Scientist: The target is lactoylglutathione lyase: MIKNIEKVSFFLLFHEGGWLLMYSMAHVGIRVQDLHRSLRFYVDALGGTKDKEFKMPSGSHLVFVRFADFSVELICKPGDERVPGRNHLAISVPSMEDALRRLSGCGFAAGPVGPMGDHARNCFLSGPDGEIIELCEGSL

The starting antibody Fv, numbered sequentially along each chain, is: VH: EVTLKESGPALVKPTQTLTLTCTFSGFSPTTKYPGFGWIRQPPGKALEWLANIVGDDTISYNPSLKNRLTISKDTSKNQVVLTMTNMDPVDTATYYCARYYGQYFDVWGQGTMVTVSS VL: DIQMTQSPSSLSASVGDRVTITCLASEDIYFFLAWYQQKPGKAPKLLIYAADDLQSGVPSRFSGSGSGTDYTLTISSLQPEDFATYYCQQNFAQPLTFGGGTKVEIK

Computed backbone of the complex, before any changes:
Amino acid sequence: MIKNIEKVSFFLLFHEGGWLLMYSMAHVGIRVQDLHRSLRFYVDALGGTKDKEFKMPSGSHLVFVRFADFSVELICKPGDERVPGRNHLAISVPSMEDALRRLSGCGFAAGPVGPMGDHARNCFLSGPDGEIIELCEGSL
Amino acid sequence: EVTLKESGPALVKPTQTLTLTCTFSGFSPTTKYPGFGWIRQPPGKALEWLANIVGDDTISYNPSLKNRLTISKDTSKNQVVLTMTNMDPVDTATYYCARYYGQYFDVWGQGTMVTVSS
Amino acid sequence: DIQMTQSPSSLSASVGDRVTITCLASEDIYFFLAWYQQKPGKAPKLLIYAADDLQSGVPSRFSGSGSGTDYTLTISSLQPEDFATYYCQQNFAQPLTFGGGTKVEIK
């Protein structure tokens, strides 16, 4: 089965003009209290693959655990007790401009667009019930 | 190391157009979406965001000033330019250029004071 | 627009004091908040991003906390170089907006 060819053909068939805007899941950001414990769960128990890792000057430690079609971003900050209210869903978009235009046309506003590493850009918005959504264009 | 330096006139007359230039250095040649913002601060007052540019053409303006502002970037000259029309004495402020990175302004220029007076 | 209200507008403190500055957003900003330090005649310097992440090179006596609309900058043991004006800024929604500032002075 040729996944890349199948996805491109399906995309072009179902979304005139917008098939270049096929959205996909990028990652879910999950705040955790103990990175070692969470890696046992997401890697050893759930079978994810430890991928990119970032250690921030603040002492925050970010680890991406990759699954087939998405990643879980584990975010560990020493002493952080406010974990549940901070999770977010990141969605990869083919064109930030088109995504923002469509959101605006539907009456939704997004936050400011900013760089995300050297080769991507992102923005954040609140879903209708306060859920945090990140739109990402490009690759880390 | 990223560096930013503002330049432009110190004195502008009311109704004139202000043009400020931010000269930047220290970005990797492979950076696809360098982010920049302009922020001003009237003497003794709080900071006010004016505009952002990310990459070549992702631009946003403070809506209270959007008809007066234009931001652009000239990568060949390592410059970001802000133009503000119809200047008024209330626009007297220090104007800062800053790098917009990770949704925040993490590197700032030293600022340039602009006085609007007859 | 999201209004950011800082309090107090000024305070006097001694070296070694624990200092707390608050920032109240007019609506939820979901941890998209920065703290900046500004000394007279100088540009602002980023201290904290994402409400509680410490910028590189910033001393660990600085910390941020909060959620929803209520956010706090804490200096656990004030040092002579910490006498400055502090600004919060939300970056969840445009226009990006700053608080009015909190001046920390020598007592």

All structures and binding effects here are computed by a model, not measured.

The first mutant is L:Y30R. The light chain's L:Tyr30 hydrogen-bonds to target Ser126 and lies against Gly130 and Ile132. What does arginine do?

Colleague: Predicted binding is improved, and this becomes the incumbent. L:Arg30 keeps the Ser126 bond and Ile132 contact, and adds a hydrogen bond to the Gly130 backbone. Its long reach and hydrogen-bond donors may be what helps in this setting.

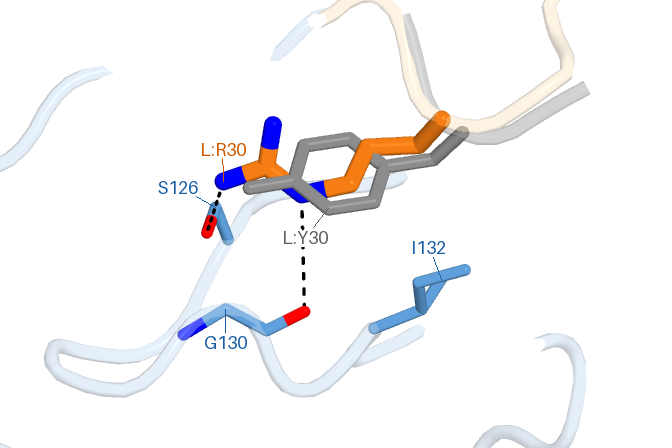
L:Y30R beside target Ser126, Gly130 and Ile132, with the old side chain gray, the new one orange and target residues blue. Throughout, dashed lines are the polar contacts of just the one model drawn; the description keeps to bonds found in a majority of the models.

Scientist: Next is H:V54L/L:D52W. The heavy chain's H:Val54 rests on target Gly114 and Pro115, and L:Asp52 forms a salt bridge with Arg86.

Colleague: This is computed to be strongly unfavorable, and no reliable pose emerges. Leucine may crowd a snug site, or tryptophan may sacrifice a useful charge pair, but the effects cannot be separated.

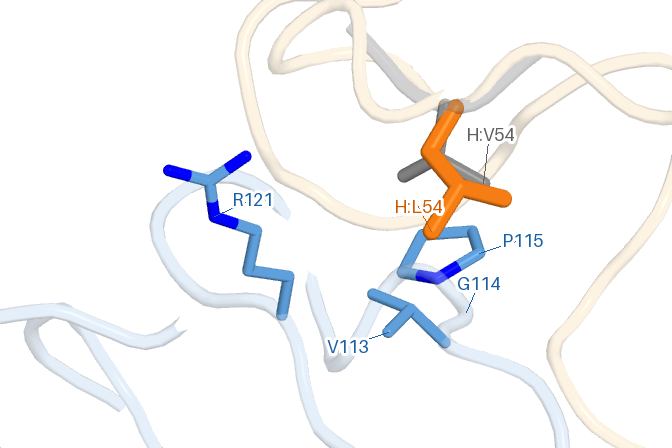
H:V54L laid onto the incumbent's pose, near target Gly114 and Pro115.

Scientist: What about H:Y100D, in CDR-H3, where the tyrosine lies over target Gly114?

Colleague: Predicted binding is greatly reduced, and the model cannot place the binder with confidence. A ring can lie flat against glycine's exposed backbone, whereas aspartate probably leaves a gap and brings an unpaired charge.

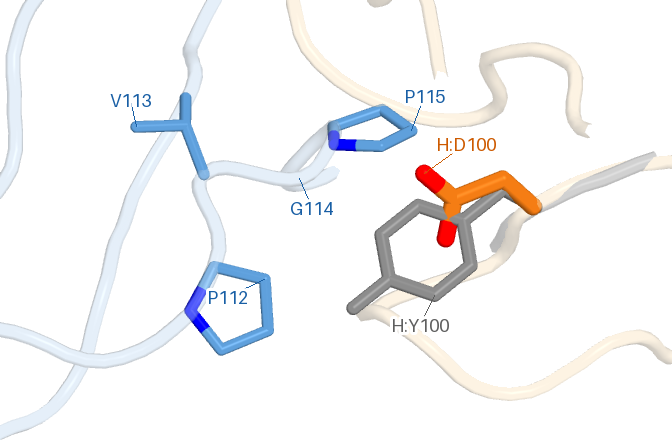
H:Y100D laid onto the incumbent's pose, along target Pro112 to Pro115.

Scientist: L:Ala50 hydrogen-bonds through its backbone to target Arg86. How does L:A50E fare?

Colleague: Predicted binding is essentially unchanged, so the incumbent stays. Glutamate makes the same backbone bond, and no salt bridge appears despite the nearby positive charge.

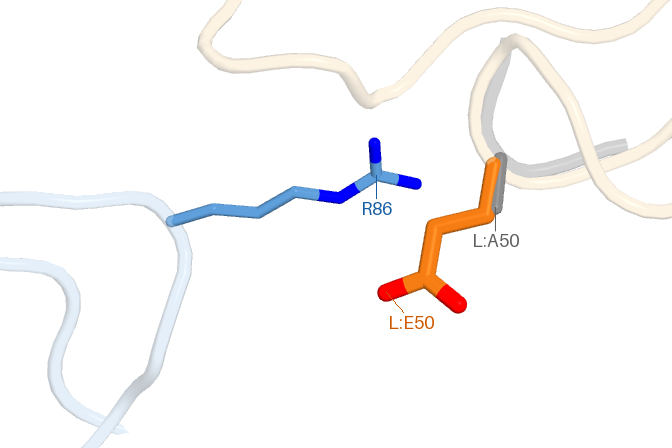
L:A50E beside target Arg86.

Scientist: Now H:T31A/L:I29V/L:F32L. H:Thr31 hydrogen-bonds to target Asp118, L:Ile29 has no stable contact, and L:Phe32 meets target Phe124.

Colleague: The mutant is about level by the score and is not kept. H:Ala31 still touches Asp118, which gains a hydrogen bond from H:Ser28, and L:Val29 remains out of steady contact. L:Leu32 still meets Phe124, suggesting that an aliphatic side chain can stand in for the ring.

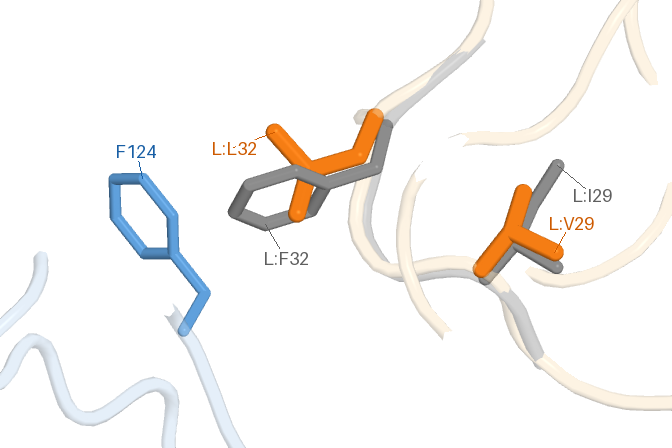
L:F32L and L:I29V with target Phe124, the old binder laid onto the new pose.

Scientist: In H:T58I/L:Q94I, the threonine touches target Val113 and hydrogen-bonds to Arg121, while the glutamine sits against Pro112. What happens with isoleucine at both?

Colleague: The pair is superior by the score and becomes the incumbent. H:Ile58 gives up the hydrogen bond but keeps touching Val113 and Arg121, and reaches Met96, Glu97 and Leu100 on a target helix. L:Ile94 covers Gly111 and Pro112, and H:Val54 gains a backbone bond to Arg121. Better coverage of largely nonpolar surface is the likely reason, though neither edit can be credited alone.

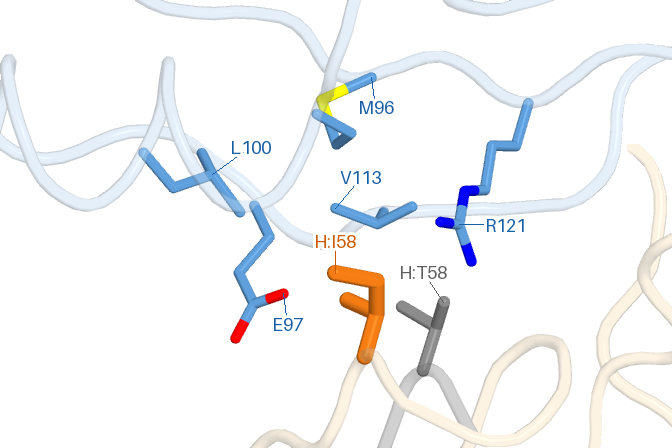
H:T58I among target Met96, Glu97, Leu100, Val113 and Arg121.

Scientist: Then H:V54Y. The valine now nestles against target Val113, Gly114, Pro115 and Arg121.

Colleague: It is far inferior by the score, with no dependable pose. Taken with the mutant containing leucine here, this suggests the site has little room for anything larger than valine.

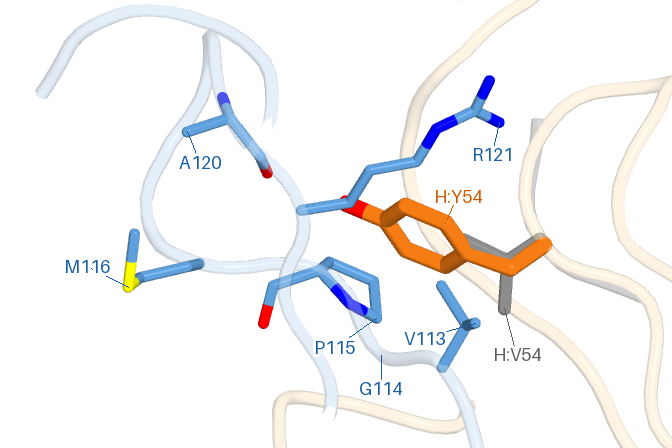
H:V54Y laid onto the incumbent's pose, near target Val113 to Met116 and Arg121.

Scientist: How about H:Y33P/H:D57N/H:Y100R? H:Tyr33 lies along target His119, Ala120 and Arg121. H:Asp57 pairs with Arg121 but sits near the like charge of Glu97, and H:Tyr100 covers Pro112 and Gly114.

Colleague: Predicted binding is reduced. H:Pro33 holds no steady contact, H:Asn57 trades the salt bridge for a hydrogen bond to Glu97, and H:Arg100 bonds to the Val113 backbone. The backbone bond between H:Lys32 and target Asp118 also goes. The new polar contacts probably fail to repay these losses, but the blame cannot be assigned to one edit.

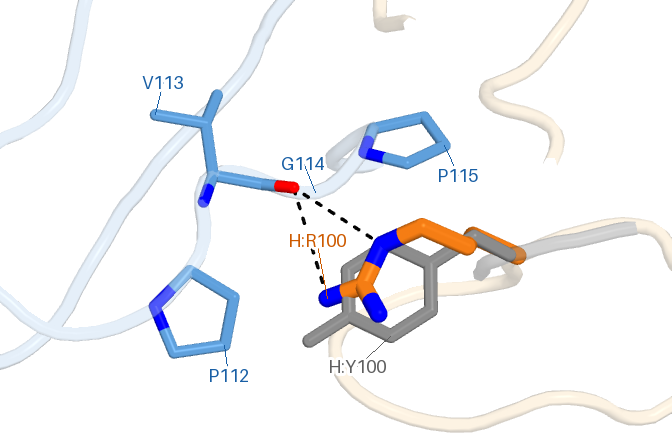
H:Y100R along target Pro112 to Pro115, the old binder laid onto the new pose.

Scientist: H:T30H replaces another threonine that hydrogen-bonds to target Asp118. What follows?

Colleague: The computed effect is neutral, and threonine stays. H:His30 only grazes Asp118 and His119. The bond seems dispensable, perhaps because neighboring CDR-H1 residues also hold Asp118.

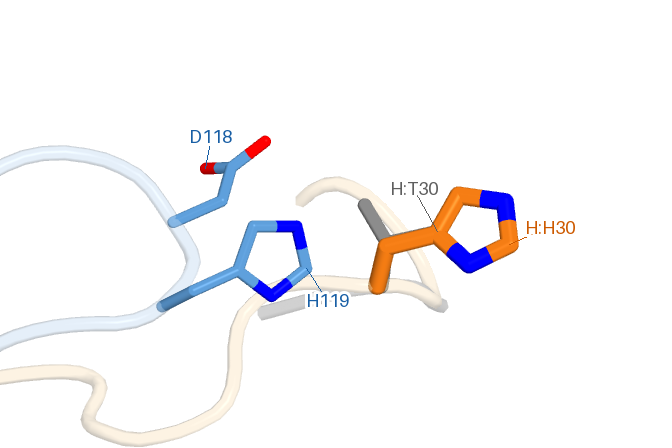
H:T30H beside target Asp118 and His119.

Scientist: Next, H:Y101F/L:F32A. H:Tyr101 contacts target Pro115 and Gly117, and L:Phe32 leans on Phe124.

Colleague: That is computed to be unfavorable. H:Phe101 hardly reaches its partners, and L:Ala32 loses Phe124. Since leucine is tolerated in place of L:Phe32, alanine may simply be too short, although the missing tyrosine hydroxyl could matter too.

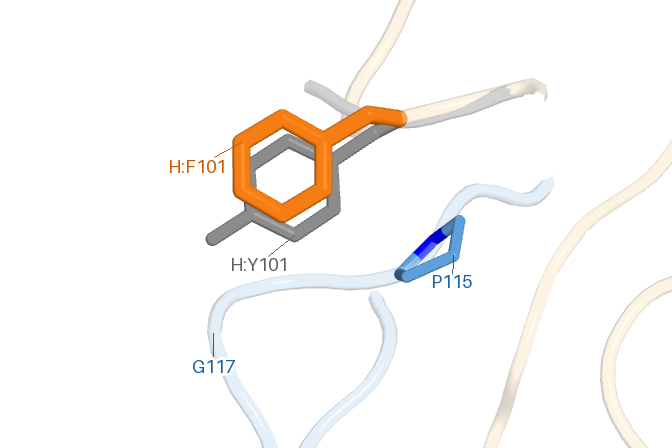
H:Y101F near target Pro115 and Gly117, the old binder laid onto the new pose.

Scientist: And H:Y33H/L:A93V? The tyrosine spans target His119 to Arg121, while L:Ala93 just brushes Gly111 and Pro112.

Colleague: Predicted binding is about the same, so neither edit is carried forward. H:His33 retains Ala120 and Arg121, and L:Val93 only skims Pro112. A smaller ring can apparently do much of the tyrosine's job.

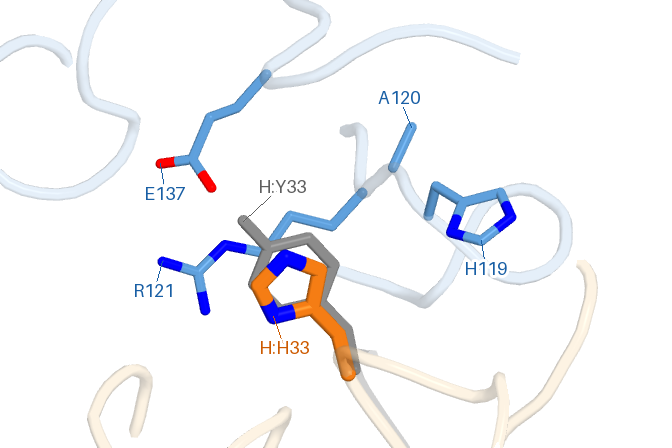
H:Y33H near target His119, Ala120 and Arg121, the old binder laid onto the new pose.

Scientist: H:Y33L/H:G55Q/H:I58Q changes that tyrosine again, along with a glycine at the fringe of target Arg121 and the isoleucine that reaches the helix.

Colleague: This mutant is inferior by the score. H:Leu33 touches His119 and Ala120 and makes a backbone bond with Asp118, while H:Gln55 stays marginal. H:Gln58 keeps Val113 and Arg121 but loses Met96, Glu97 and Leu100. Like threonine, then, it misses the helix, which is a plausible cost, though the other edits may contribute.

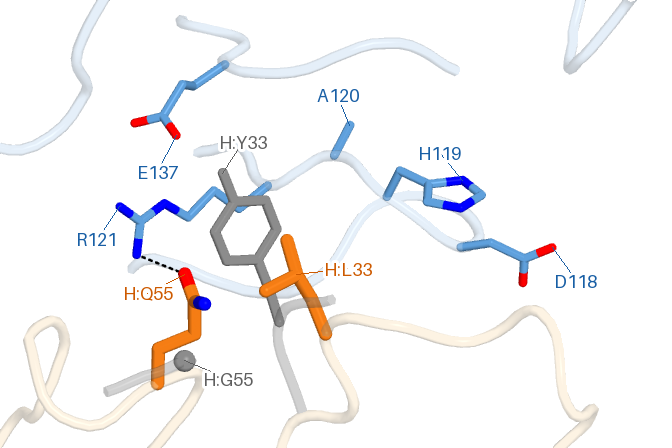
H:Y33L and H:G55Q near target Asp118 to Arg121.

Scientist: What does L:F31W do? This CDR-L1 phenylalanine rests against target Arg86.

Colleague: It is computed to be favorable and becomes the incumbent. L:Trp31 keeps Arg86 and also reaches Ile132. The broader ring probably offers more surface to the arginine and its nonpolar surroundings.

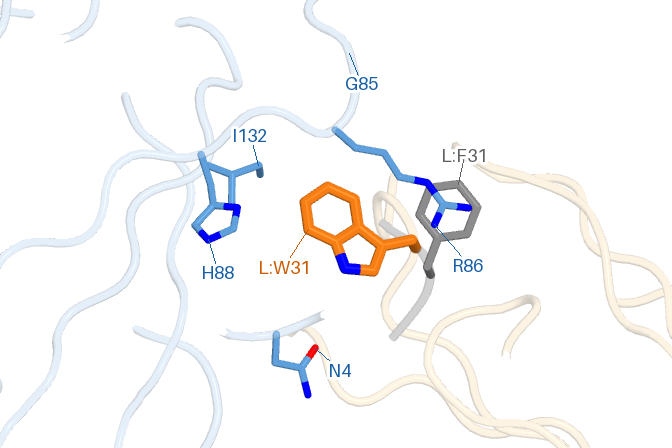
L:F31W near target Arg86, His88 and Ile132.

Scientist: Now H:T31A comes alone, at the threonine whose hydrogen bond goes to target Asp118.

Colleague: Predicted binding is effectively unchanged, and the incumbent stands. Alanine makes only glancing contact, but H:Ser28 again bonds to Asp118, which may compensate.

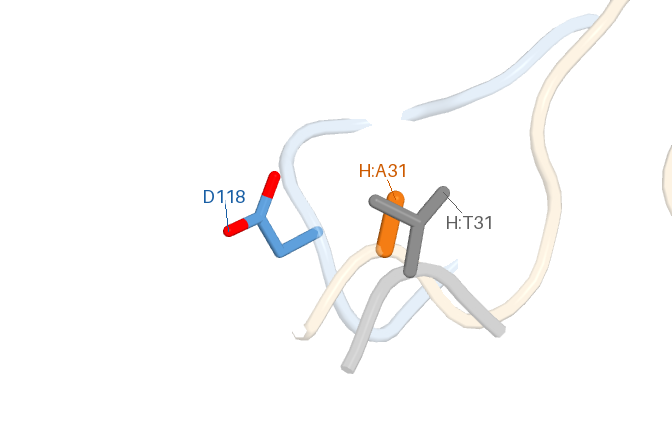
H:T31A beside target Asp118.

Scientist: In H:P34K/L:R30Y, the proline scarcely meets target Pro115, while the arginine bonds to Ser126 and the Gly130 backbone and touches Ile132. How does it compare?

Colleague: It roughly ties by the score and is not adopted. H:Lys34 forms a salt bridge with Asp118, but H:Lys32 loses its backbone bond there. L:Tyr30 rests on Ser126 and Ile132 without the arginine's hydrogen bonds, and L:Phe92 regains contact with Leu125. Gains and losses may cancel.

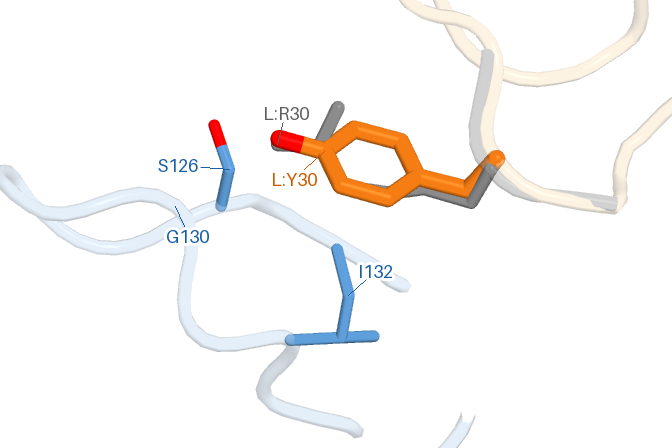
L:R30Y beside target Ser126, Gly130 and Ile132.

Scientist: What about H:T31A/L:R30Y/L:N91A? The threonine and arginine have the bonds just described, and L:Asn91, in CDR-L3, lightly brushes target Pro112.

Colleague: Predicted binding is improved, making this the incumbent. H:Ala31 and L:Ala91 only graze Asp118 and Pro112, respectively, and L:Tyr30 lies against Ser126 and Ile132. H:Ser28 picks up Asp118, and L:Phe92 picks up Leu125. The first two edits also occur in neutral mutants, which points to L:N91A or to the combination, but the contacts do not explain the gain.

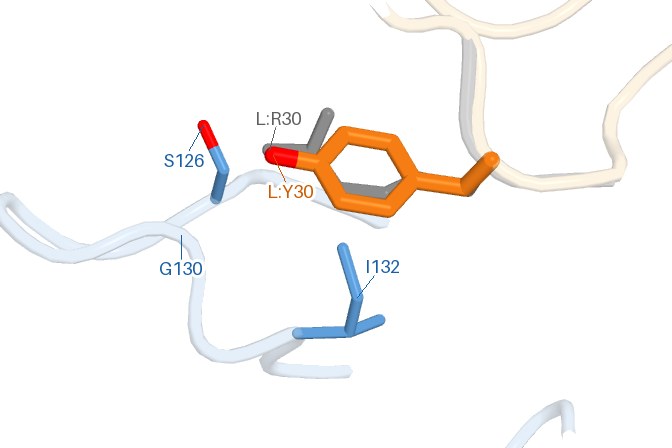
L:R30Y with target Ser126, Gly130 and Ile132, the old binder laid onto the new pose.

Scientist: And L:A50R/L:F92Y? L:Ala50 now has only slight contact with target Arg86, while L:Phe92 sits on Leu125, Ser126 and Ile132.

Colleague: Predicted binding is reduced. L:Arg50 makes a backbone bond to Arg86, and L:Tyr92 hydrogen-bonds to Ser126 but loses the phenylalanine's packing. The hydroxyl may draw the ring off its nonpolar patch, or the added positive charge may sit poorly near Arg86.

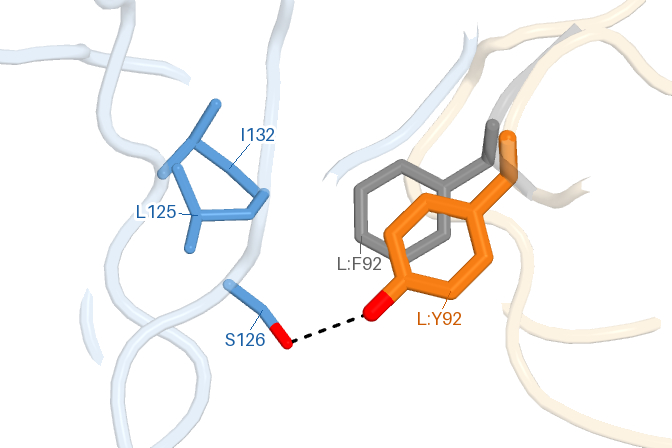
L:F92Y beside target Leu125, Ser126 and Ile132.

Scientist: Which design is best overall?

Colleague: The one that differs from the start by H:T31A/H:T58I/L:F31W/L:N91A/L:Q94I, with L:Tyr30 restored. It is far superior to the start by the score, and its modelled interface is moderately confident.

Its sequence is: VH: EVTLKESGPALVKPTQTLTLTCTFSGFSPTAKYPGFGWIRQPPGKALEWLANIVGDDIISYNPSLKNRLTISKDTSKNQVVLTMTNMDPVDTATYYCARYYGQYFDVWGQGTMVTVSS VL: DIQMTQSPSSLSASVGDRVTITCLASEDIYWFLAWYQQKPGKAPKLLIYAADDLQSGVPSRFSGSGSGTDYTLTISSLQPEDFATYYCQQAFAIPLTFGGGTKVEIK

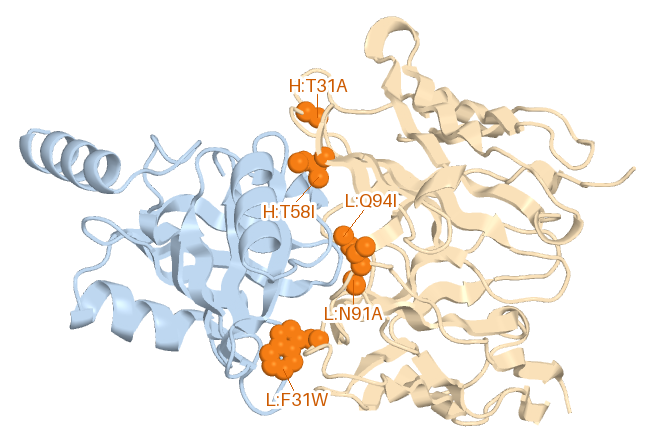
The whole final complex, with the target pale blue, the binder pale orange and side chains that differ from the start as orange spheres.

Scientist: So what does this target want from a binder?

Colleague: The predictions favor close, mostly nonpolar coverage of the target from Gly111 to Gly117. That means a compact H:Val54, aromatic H:Tyr100 and H:Tyr101, and the hydrophobic pair H:Ile58 and L:Ile94, the former extending to the helix at Met96. H:Gln103 adds hydrogen bonds to Pro112 and Asn122, though no mutant tests it.

On the light chain, they favor a broad L:Trp31 ring against Arg86, a sizable hydrophobe such as L:Phe32 on Phe124, and L:Phe92 on Leu125 and Ile132. Acidic L:Asp52 and L:Asp53 face target Arg82 and Arg86. There is more freedom around target Asp118, where individual hydrogen bonds appear replaceable, and at H:Tyr33, where histidine is tolerated. The choice between L:Tyr30 and arginine seems to depend on context.

The clearest things to avoid, by these predictions, are extra bulk at H:Val54 and aspartate in place of H:Tyr100. Combined edits also argue, less directly, against proline at H:Tyr33, cutting L:Phe32 down to alanine, replacing L:Asp52 with a bulky ring, and making H:Ile58 or L:Phe92 more polar.